# A nanobody on the helices and strands of a DUF4170 protein

The surface we want to cover is a mixed one: helices beside strands, with greasy side chains sitting among charged ones. It belongs to a DUF4170 domain-containing protein from Acetobacteraceae, and DUF simply means a domain whose function is unknown.

Target sequence: MNDPLASREIWVVWGGIFRDTSFTDLEAGTEELHGPFHSLADAEKVWLERMRRMVDIASHRLFVLRAVPAAGNTP

The target's helices bring L40, A41, E44, K45, W47, L48, M51 and R52 to this site. Its strands bring W11 and the run from R61 to V64, and a loop adds V55 and D56. So a binder meets aromatic and aliphatic surface, but also acids and bases that want suitable partners.

Our binder is a nanobody, a single antibody domain that reaches its target mainly through three loops, CDR1, CDR2 and CDR3. Residues are numbered straight along the chain shown, not by an antibody scheme.

Starting binder: QVQLQESGGGLVQPGGSLRLSCAASGSISSISIMGWYRQAPGKQRELVAAILSDGSTLYADSVKGRFTISRDNAKNTVYLQMNSLKPEDTAVYYCTAVDTRRGLRYWGQGTQVTVSS

Folding the sequences together gives this model.
Amino acid sequence: MNDPLASREIWVVWGGIFRDTSFTDLEAGTEELHGPFHSLADAEKVWLERMRRMVDIASHRLFVLRAVPAAGNTP
Amino acid sequence: QVQLQESGGGLVQPGGSLRLSCAASGSISSISIMGWYRQAPGKQRELVAAILSDGSTLYADSVKGRFTISRDNAKNTVYLQMNSLKPEDTAVYYCTAVDTRRGLRYWGQGTQVTVSS
């Protein structure tokens, strides 16, 4: 593997307020994206800072996600 | 599922100390953050302390210097040492564990801490 980007960790924090607790439709204007981060711990720190003020909002959900290059055949 | 069992709450005089414990069991391999929140009557639940997957710690400003979070990885247990307790620390303290990749949060049932003379 000679792709230098394959070895770089890229993490994001993504989510927002969803229309219900099925977490399929975001409420307009509430989507947030933070990053990129290059370690899991950096993404976790941001996740925690964002969630500390919204812990009691059941429809609010944030995810720590690792980004990878598109694979072409991956659904 | 993850199960969280808190212990160590109780009644203490101002200036006193308590140590809270939270043992995690079940499907714990996916848990990335553990920590403590508290909720006083009529107030929103607030973060008190957290320990991240790399072992780093975060504290609310109101408890910094008085409270210490730590983890025993062999026992899958997180501790909150609470020193110099004040009446304002009176709350139900909740252990939490988080799988940030799946957006799943687990809560304990809570343990009452009461600081009163």

Every structure and every binding effect I describe is a computer's prediction, not a measurement. Whether any of these designs binds in reality is unknown. Each mutant is compared with the parent, meaning the best design so far.

## CDR2 and the helices

We begin with S53L, a replacement in CDR2. The mutant has been scored against the parent, and its predicted binding is judged better, so L53 is carried forward. The contacts don't tell us why. The parent's pose is too uncertain to read S53's surroundings, and in the mutant L53 has no lasting contact with the target. Leucine is larger and greasier than serine, but here we can't point to a target residue that benefits.

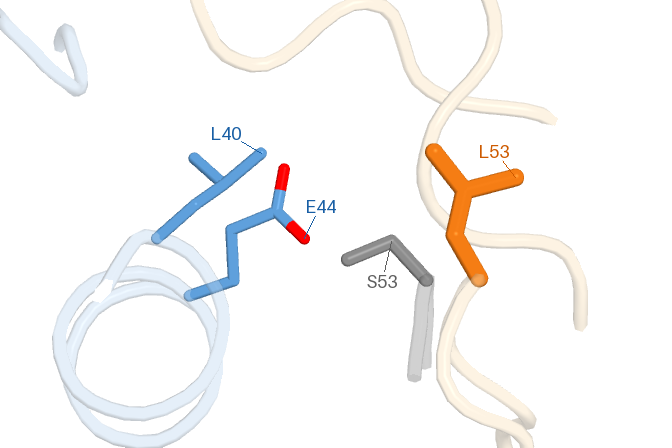
S53L in close-up, with the old side chain in gray, the new one in orange and the target's L40 and E44 in blue. These views use one predicted model apiece and draw its polar contacts as dashes; the text follows the consensus of the predictions, so the two can differ.

## CDR3 beside W47 and V64

Now take T100V and R101F together, both in CDR3. If you make this pair of replacements, predicted binding to the target goes down, and the parent stays. In the parent, T100 hydrogen-bonds to the target's E44, rests against E44, W47 and V64, and pairs backbone to backbone with V64. V100 keeps all of that except the contacts with E44. At the next position, R101 lies against the target's W11, while F101 reaches W11, L40 and V64. Elsewhere the binder's S32 loses its hydrogen bond to E44, A50 loses L48, and L58 loses E49. Gains and losses pull in opposite directions, and the pair can't tell us which replacement is to blame.

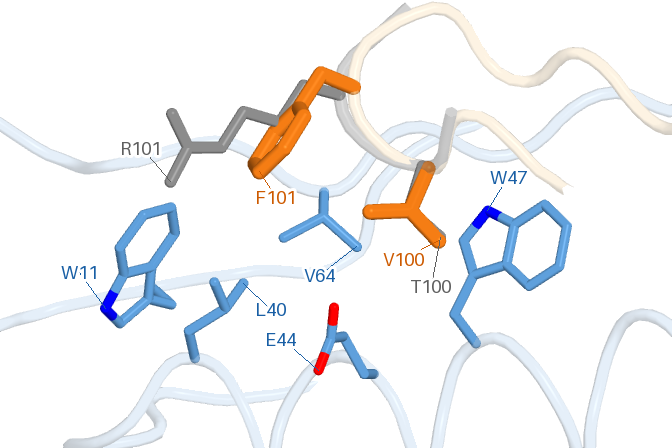
T100V and R101F in close-up, with the target's W11, L40, E44, W47 and V64.

Next, T100A, alone at the same CDR3 position. The predicted call is reduced binding, and T100 stays in the parent. The threonine's contacts with the target's E44, W47 and V64 are as before, but with A100 the model no longer settles on a trustworthy pose. Alanine is smaller and has no polar group on its side chain, so it probably offers this part of the target too little to hold.

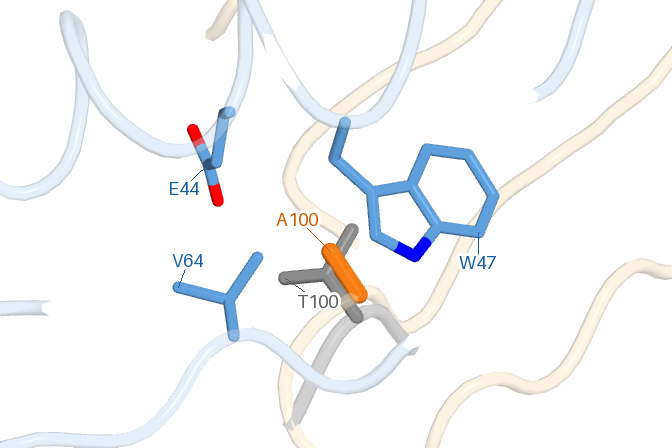
T100A in close-up, with the target's E44, W47 and V64.

The next mutant joins V98S to T100V, again in CDR3. Scored against the parent, its predicted binding is judged better, and both replacements are carried forward. S98 still touches the target's W47, as V98 did. V100 gives up threonine's hydrogen bond to the target's E44 but keeps the packing against E44, W47 and V64, and the backbone pairing with V64. The binder's Y37 gains R52, while A50 loses L48 and L58 loses E49. Valine is close to threonine in size, which may be why the packing survives. Still, the gain belongs to the pair: T100V has not been tried alone.

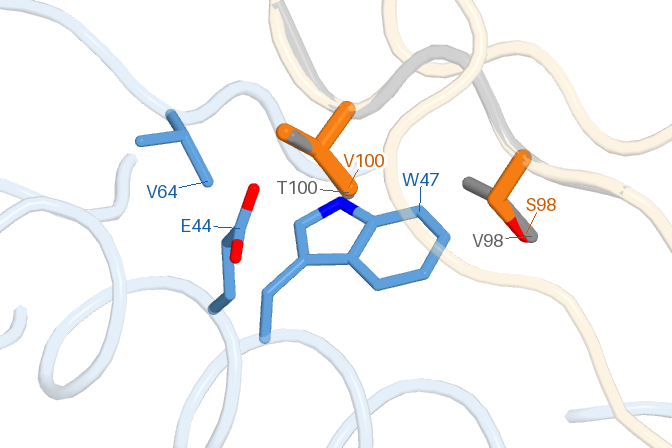
T100V and V98S in close-up, with the target's E44, W47 and V64.

## CDR3 beside R61

G103Y replaces a CDR3 glycine. Make it, and predicted binding to the target goes down by a large margin, so G103 remains in the parent. That glycine has no side chain to offer; it contributes a hydrogen bond from its own backbone to the target's R61. With Y103, no reliable pose is left. The likely problem is bulk where the parent has none.

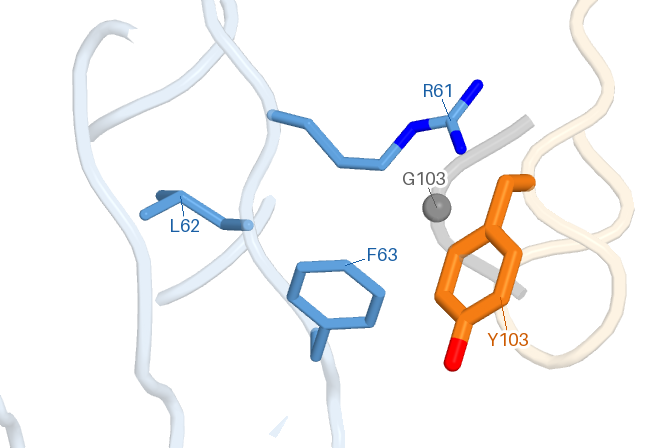
G103Y in close-up, with the target's R61, L62 and F63.

G103W comes with R105L, two CDR3 replacements in one mutant. The predicted call is reduced binding, and the parent is unchanged. Here the binder settles in a different pose. W103 lies against the target's F63 and pairs through its backbone with R66, instead of G103's bond to R61. R105 had only a light touch on the target's M51, R52 and V55; L105 now meets V12 and A67, with backbone pairing to R66 and V68. So new contacts do form, yet the prediction doesn't favor them. Tryptophan's size may help push the loop off its old site, but R105L changes at the same time.

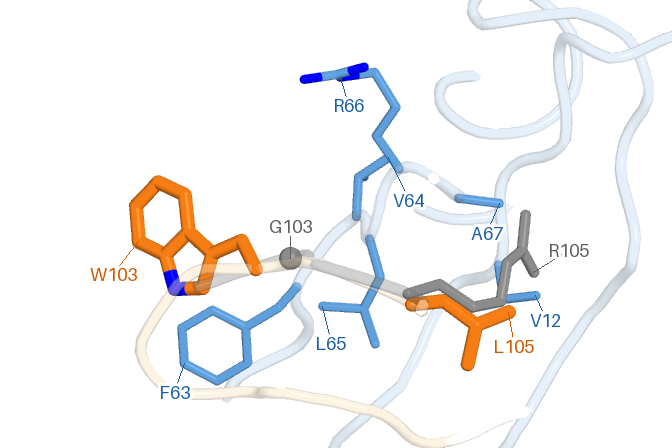
G103W and R105L in close-up, the old binder laid onto the new pose, with the target's V12, F63, V64, L65, R66 and A67.

## CDR2 and CDR3 together

This mutant changes both loops: D54S in CDR2 and R101L in CDR3. Against the parent, its predicted binding is judged worse, and neither replacement is kept. D54 only grazes the target's A41, and S54 has no steady contact at all. R101 rests on the target's W11; L101 leaves W11 and meets V64 instead. The binder's I33 trades E44 for L48, and L52 loses K45. Losing the aromatic contact at W11 is a plausible part of the cost, though the two replacements can't be separated.

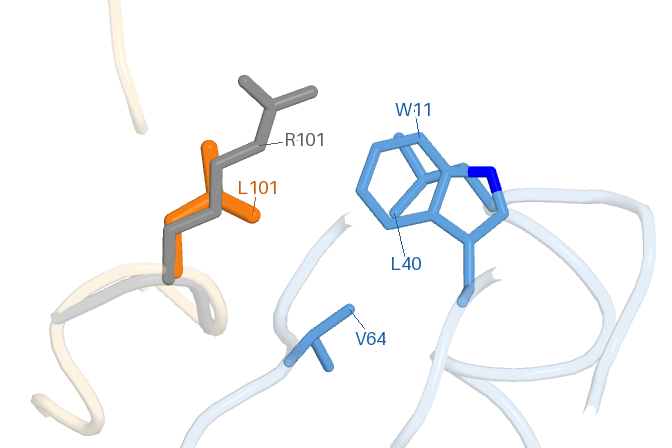
R101L in close-up, with the target's W11, L40 and V64.

L52I is a CDR2 replacement. If you make it, predicted binding stays put, and the parent keeps leucine. L52 lies against the target's A41, E44 and K45. I52 drops A41 but holds E44 and K45, while the binder's I33 gains L48. Leucine and isoleucine are equally greasy and equal in size, so a near tie makes sense.

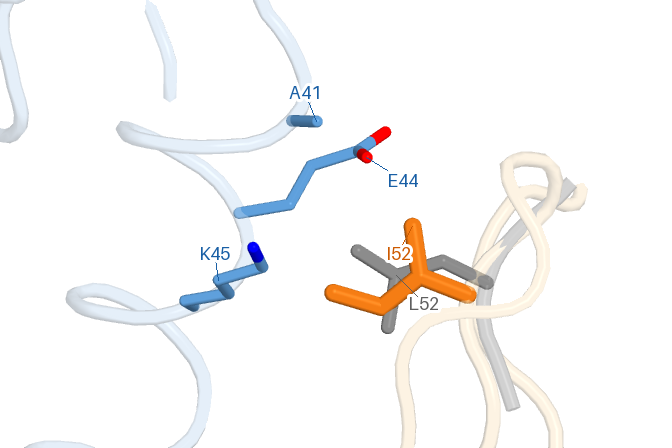
L52I in close-up, with the target's A41, E44 and K45.

G103R returns to the CDR3 glycine. The predicted call is strongly reduced binding, and the parent still carries G103. The glycine's backbone bond to the target's R61 can no longer be read, because the mutant has no dependable pose. An arginine facing an arginine invites charge repulsion, but uncharged tyrosine does just as badly here, so added size is the simpler inference.

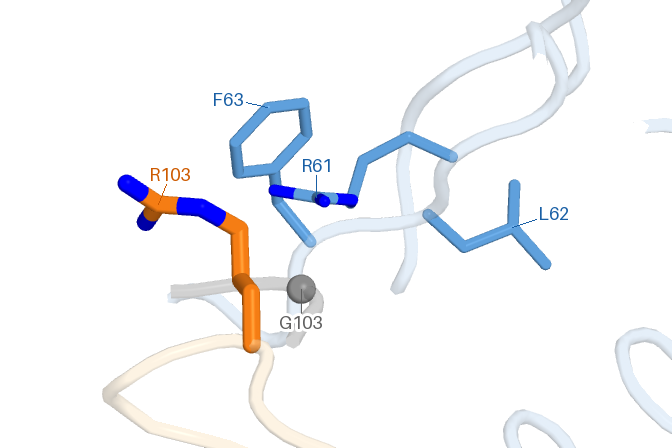
G103R in close-up, with the target's R61, L62 and F63.

L58E in CDR2 is paired with R101F in CDR3. Scored against the parent, the mutant's predicted binding is judged better, and both replacements are carried forward. L58 has only a faint contact with the target's K45 and L48; E58 rests more firmly on L48. R101 meets W11, while F101 meets W11, L40 and V64. A50 regains L48, though the binder's S32 loses its hydrogen bond to E44. A large aromatic ring plausibly suits that greasy trio around position 101. But remember that R101F also appeared in a mutant predicted to be worse, in other company, so the credit stays shared.

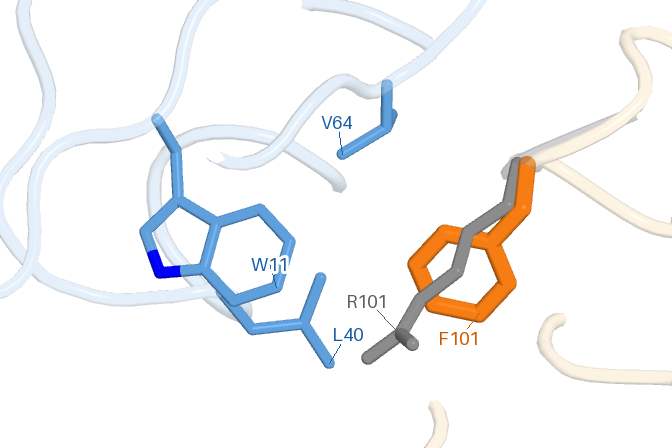
R101F in close-up, with the target's W11, L40 and V64.

## Around K45 and R61

L52V trims the CDR2 leucine. Make it, and predicted binding goes down; L52 stays in the parent. Leucine rests on the target's E44 and K45, whereas V52 only brushes E44, and the binder's I33 loses E44 as well. Valine is smaller than leucine or isoleucine, so it probably can't fill the same space.

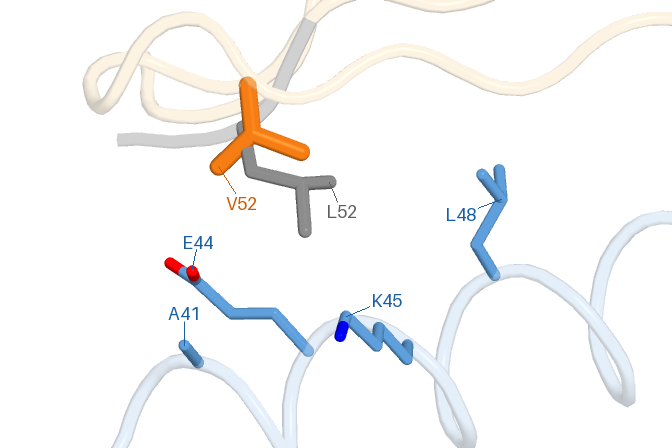
L52V in close-up, with the target's A41, E44, K45 and L48.

G103Q puts a neutral, polar side chain at the CDR3 glycine. The predicted call is a large reduction in binding, and the parent is unchanged. Again G103's backbone bond to the target's R61 gives way to a pose we can't trust. Glutamine carries no charge and no ring, which leaves the mere presence of a side chain as the likeliest common problem.

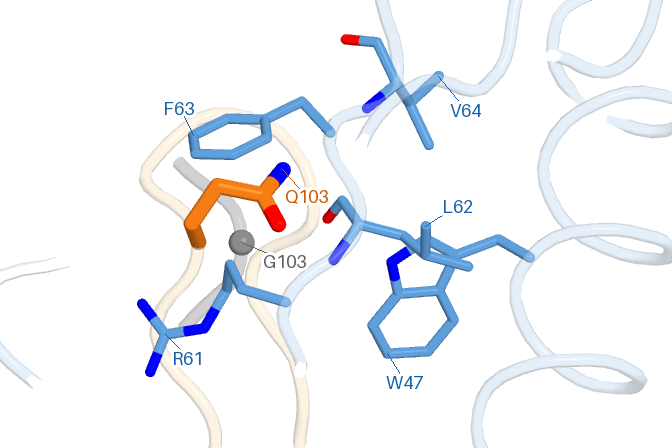
G103Q in close-up, with the target's W47, R61, L62, F63 and V64.

D54Y puts an aromatic ring into CDR2. Set against the parent, its predicted binding is judged about equivalent, so D54 stays. D54 barely meets the target's A41, while Y54 lies against L40. The binder's L53 also gains a backbone hydrogen bond to E44, and E58 gains K45. On paper that is a richer interface, yet the prediction doesn't move, and the contacts don't say why.

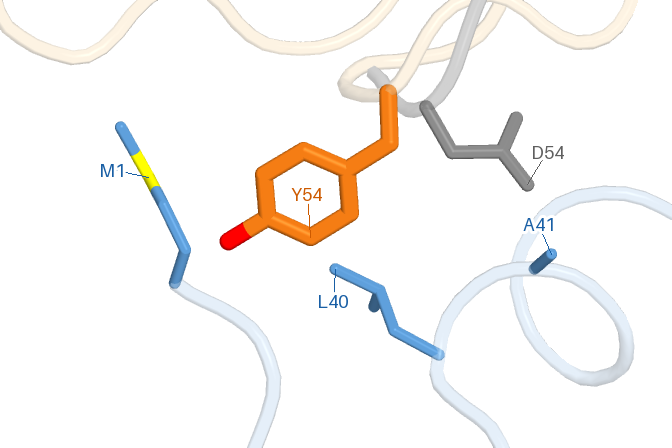
D54Y in close-up, with the target's M1, L40 and A41.

## CDR3 between helix and strand

V100I and F101R go in side by side in CDR3. With both made, predicted binding to the target goes down by a large margin, and the parent keeps V100 and F101. I100 holds on to the target's W47 and V64, keeps the backbone pairing with V64, and even adds E44. F101 sits firmly on W11, L40 and V64; R101 has only light contacts there. The binder's R105 gains M51, but R102 loses its backbone bond to R61. The likelier weak point is a charged side chain replacing an aromatic one on greasy surface, although V100I may contribute.

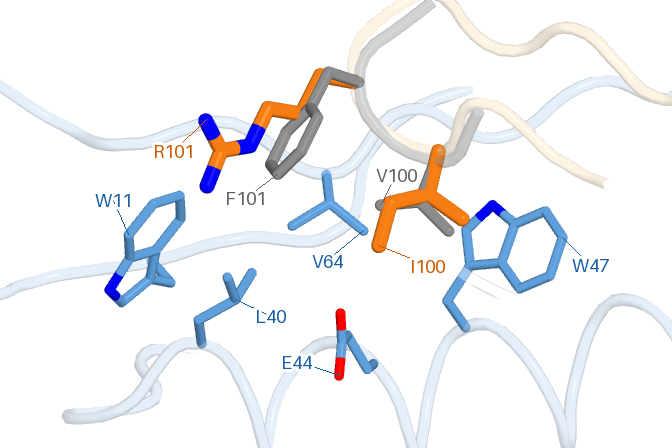
V100I and F101R in close-up, with the target's W11, L40, E44, W47 and V64.

L104T is a CDR3 replacement beside the glycine. The predicted call is no real change in binding, and L104 stays. Leucine and threonine alike make only slight contact with the target's R61. The binder's R102 loses its backbone bond to R61, while R105 gains M51. With so little contact at position 104, its side chain probably matters little to the target.

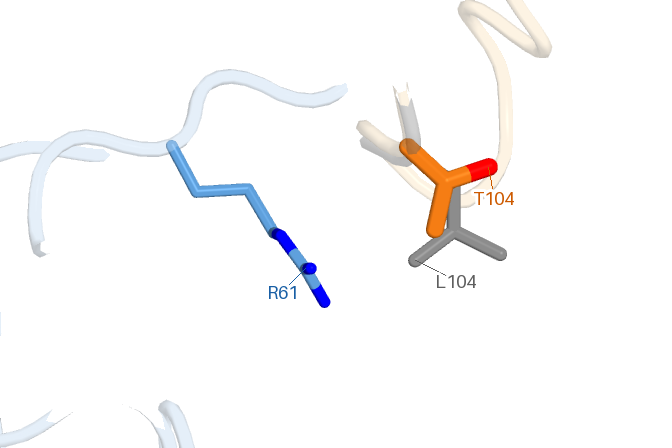
L104T in close-up, with the target's R61.

## E44 and its neighbours

L52I comes back, now in the newer parent. Its predicted binding is again judged about equivalent, and leucine stays in CDR2. Both side chains rest on the target's E44 and K45. The binder's S32 gains a hydrogen bond to E44, and R105 gains M51, without any clear benefit. The two residues still look interchangeable.

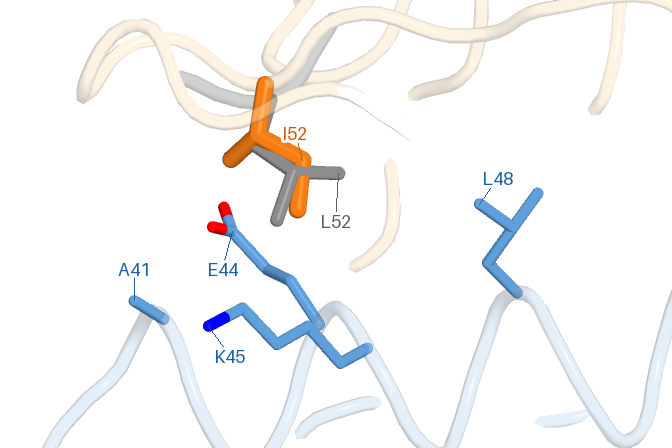
L52I in close-up, in the newer parent, with the target's A41, E44, K45 and L48.

S32N is a replacement in CDR1. If you make it, predicted binding to the target goes up, and N32 is carried forward. S32 just grazes the target's E44; N32 hydrogen-bonds to it. The binder's R105 also gains M51, with a hydrogen bond to its backbone as well as packing. Asparagine's longer polar side chain plausibly suits the acidic E44, but the change at R105 may matter too.

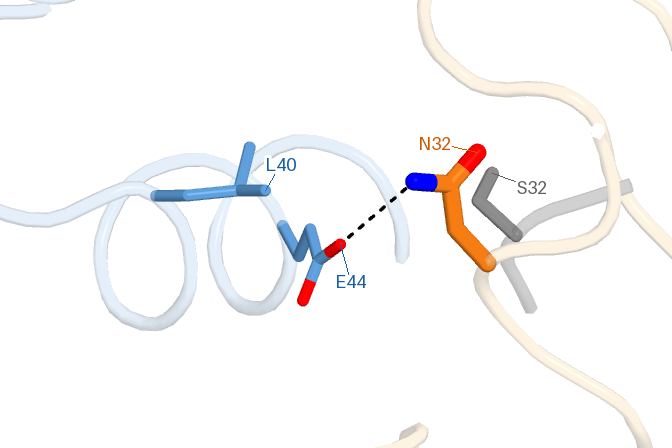
S32N in close-up, with the target's L40 and E44.

V100W puts the largest side chain into the CDR3 position we know well. The predicted call is strongly reduced binding, and V100 stays. Valine packs against the target's W47 and V64 and pairs through its backbone with V64. With W100, no convincing pose remains. Tryptophan is probably too bulky here, even beside another aromatic residue.

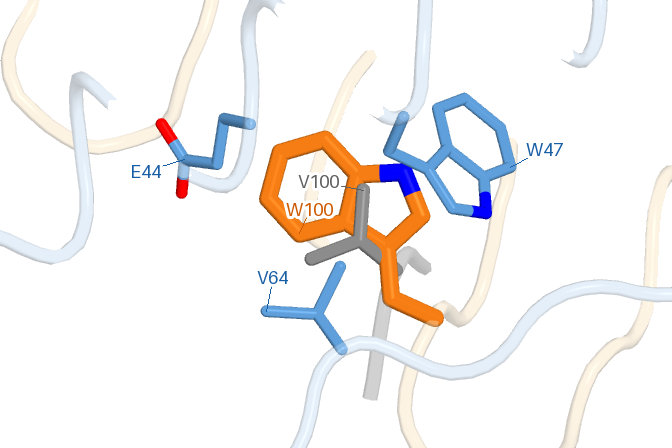
V100W in close-up, with the target's E44, W47 and V64.

## The assembled interface

The best design overall is the S32N mutant, which also carries S53L, V98S, T100V, L58E and R101F. Its predicted binding is far better than the starting binder's, and its modelled pose is confident.

Final binder: QVQLQESGGGLVQPGGSLRLSCAASGSISSINIMGWYRQAPGKQRELVAAILLDGSTEYADSVKGRFTISRDNAKNTVYLQMNSLKPEDTAVYYCTASDVFRGLRYWGQGTQVTVSS

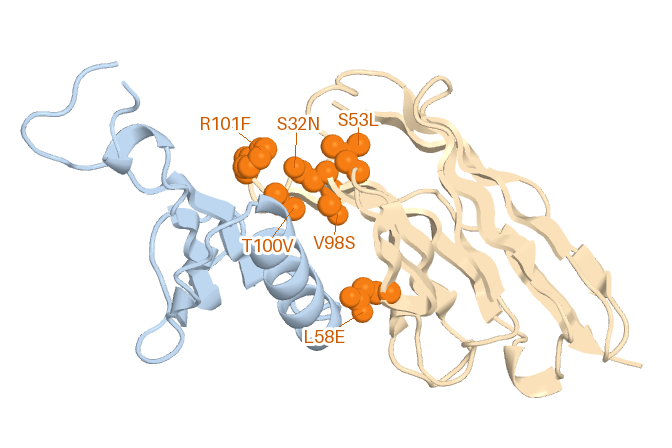
The whole final complex, with the target in pale blue, the binder in pale orange and the side chains that differ from the start as orange spheres.

So what does this target want from a binder? The predictions favor a CDR3 that sits snugly against the helix and strand. Position 100 wants a medium-sized side chain: valine keeps W47 and V64, alanine looks too small and tryptophan too large. Position 101 seems to suit an aromatic ring, with phenylalanine reaching W11, L40 and V64, though it was only ever tested alongside other replacements. Position 103 should stay glycine. Every side chain tried there lowers predicted binding, while glycine leaves its backbone free to bond to R61.

Over the helices, position 52 wants a leucine or isoleucine against E44 and K45, and valine falls short. Position 32 favors asparagine, polar and long enough to bond to E44. Leucine at 53 helps in the prediction for reasons we can't see, and glutamate at 58 comes with a gain it shares with F101. Positions 54 and 104 offer no improvement in anything tried. The framework helps too: Y37, R45, L47 and W107 cover parts of L48, R52 and V55, though none of them was varied.

What the predictions advise against is bulk at 103, extremes of size at 100, and trimming at 52. They also warn against counting contacts: several mutants gain some without any predicted gain in binding.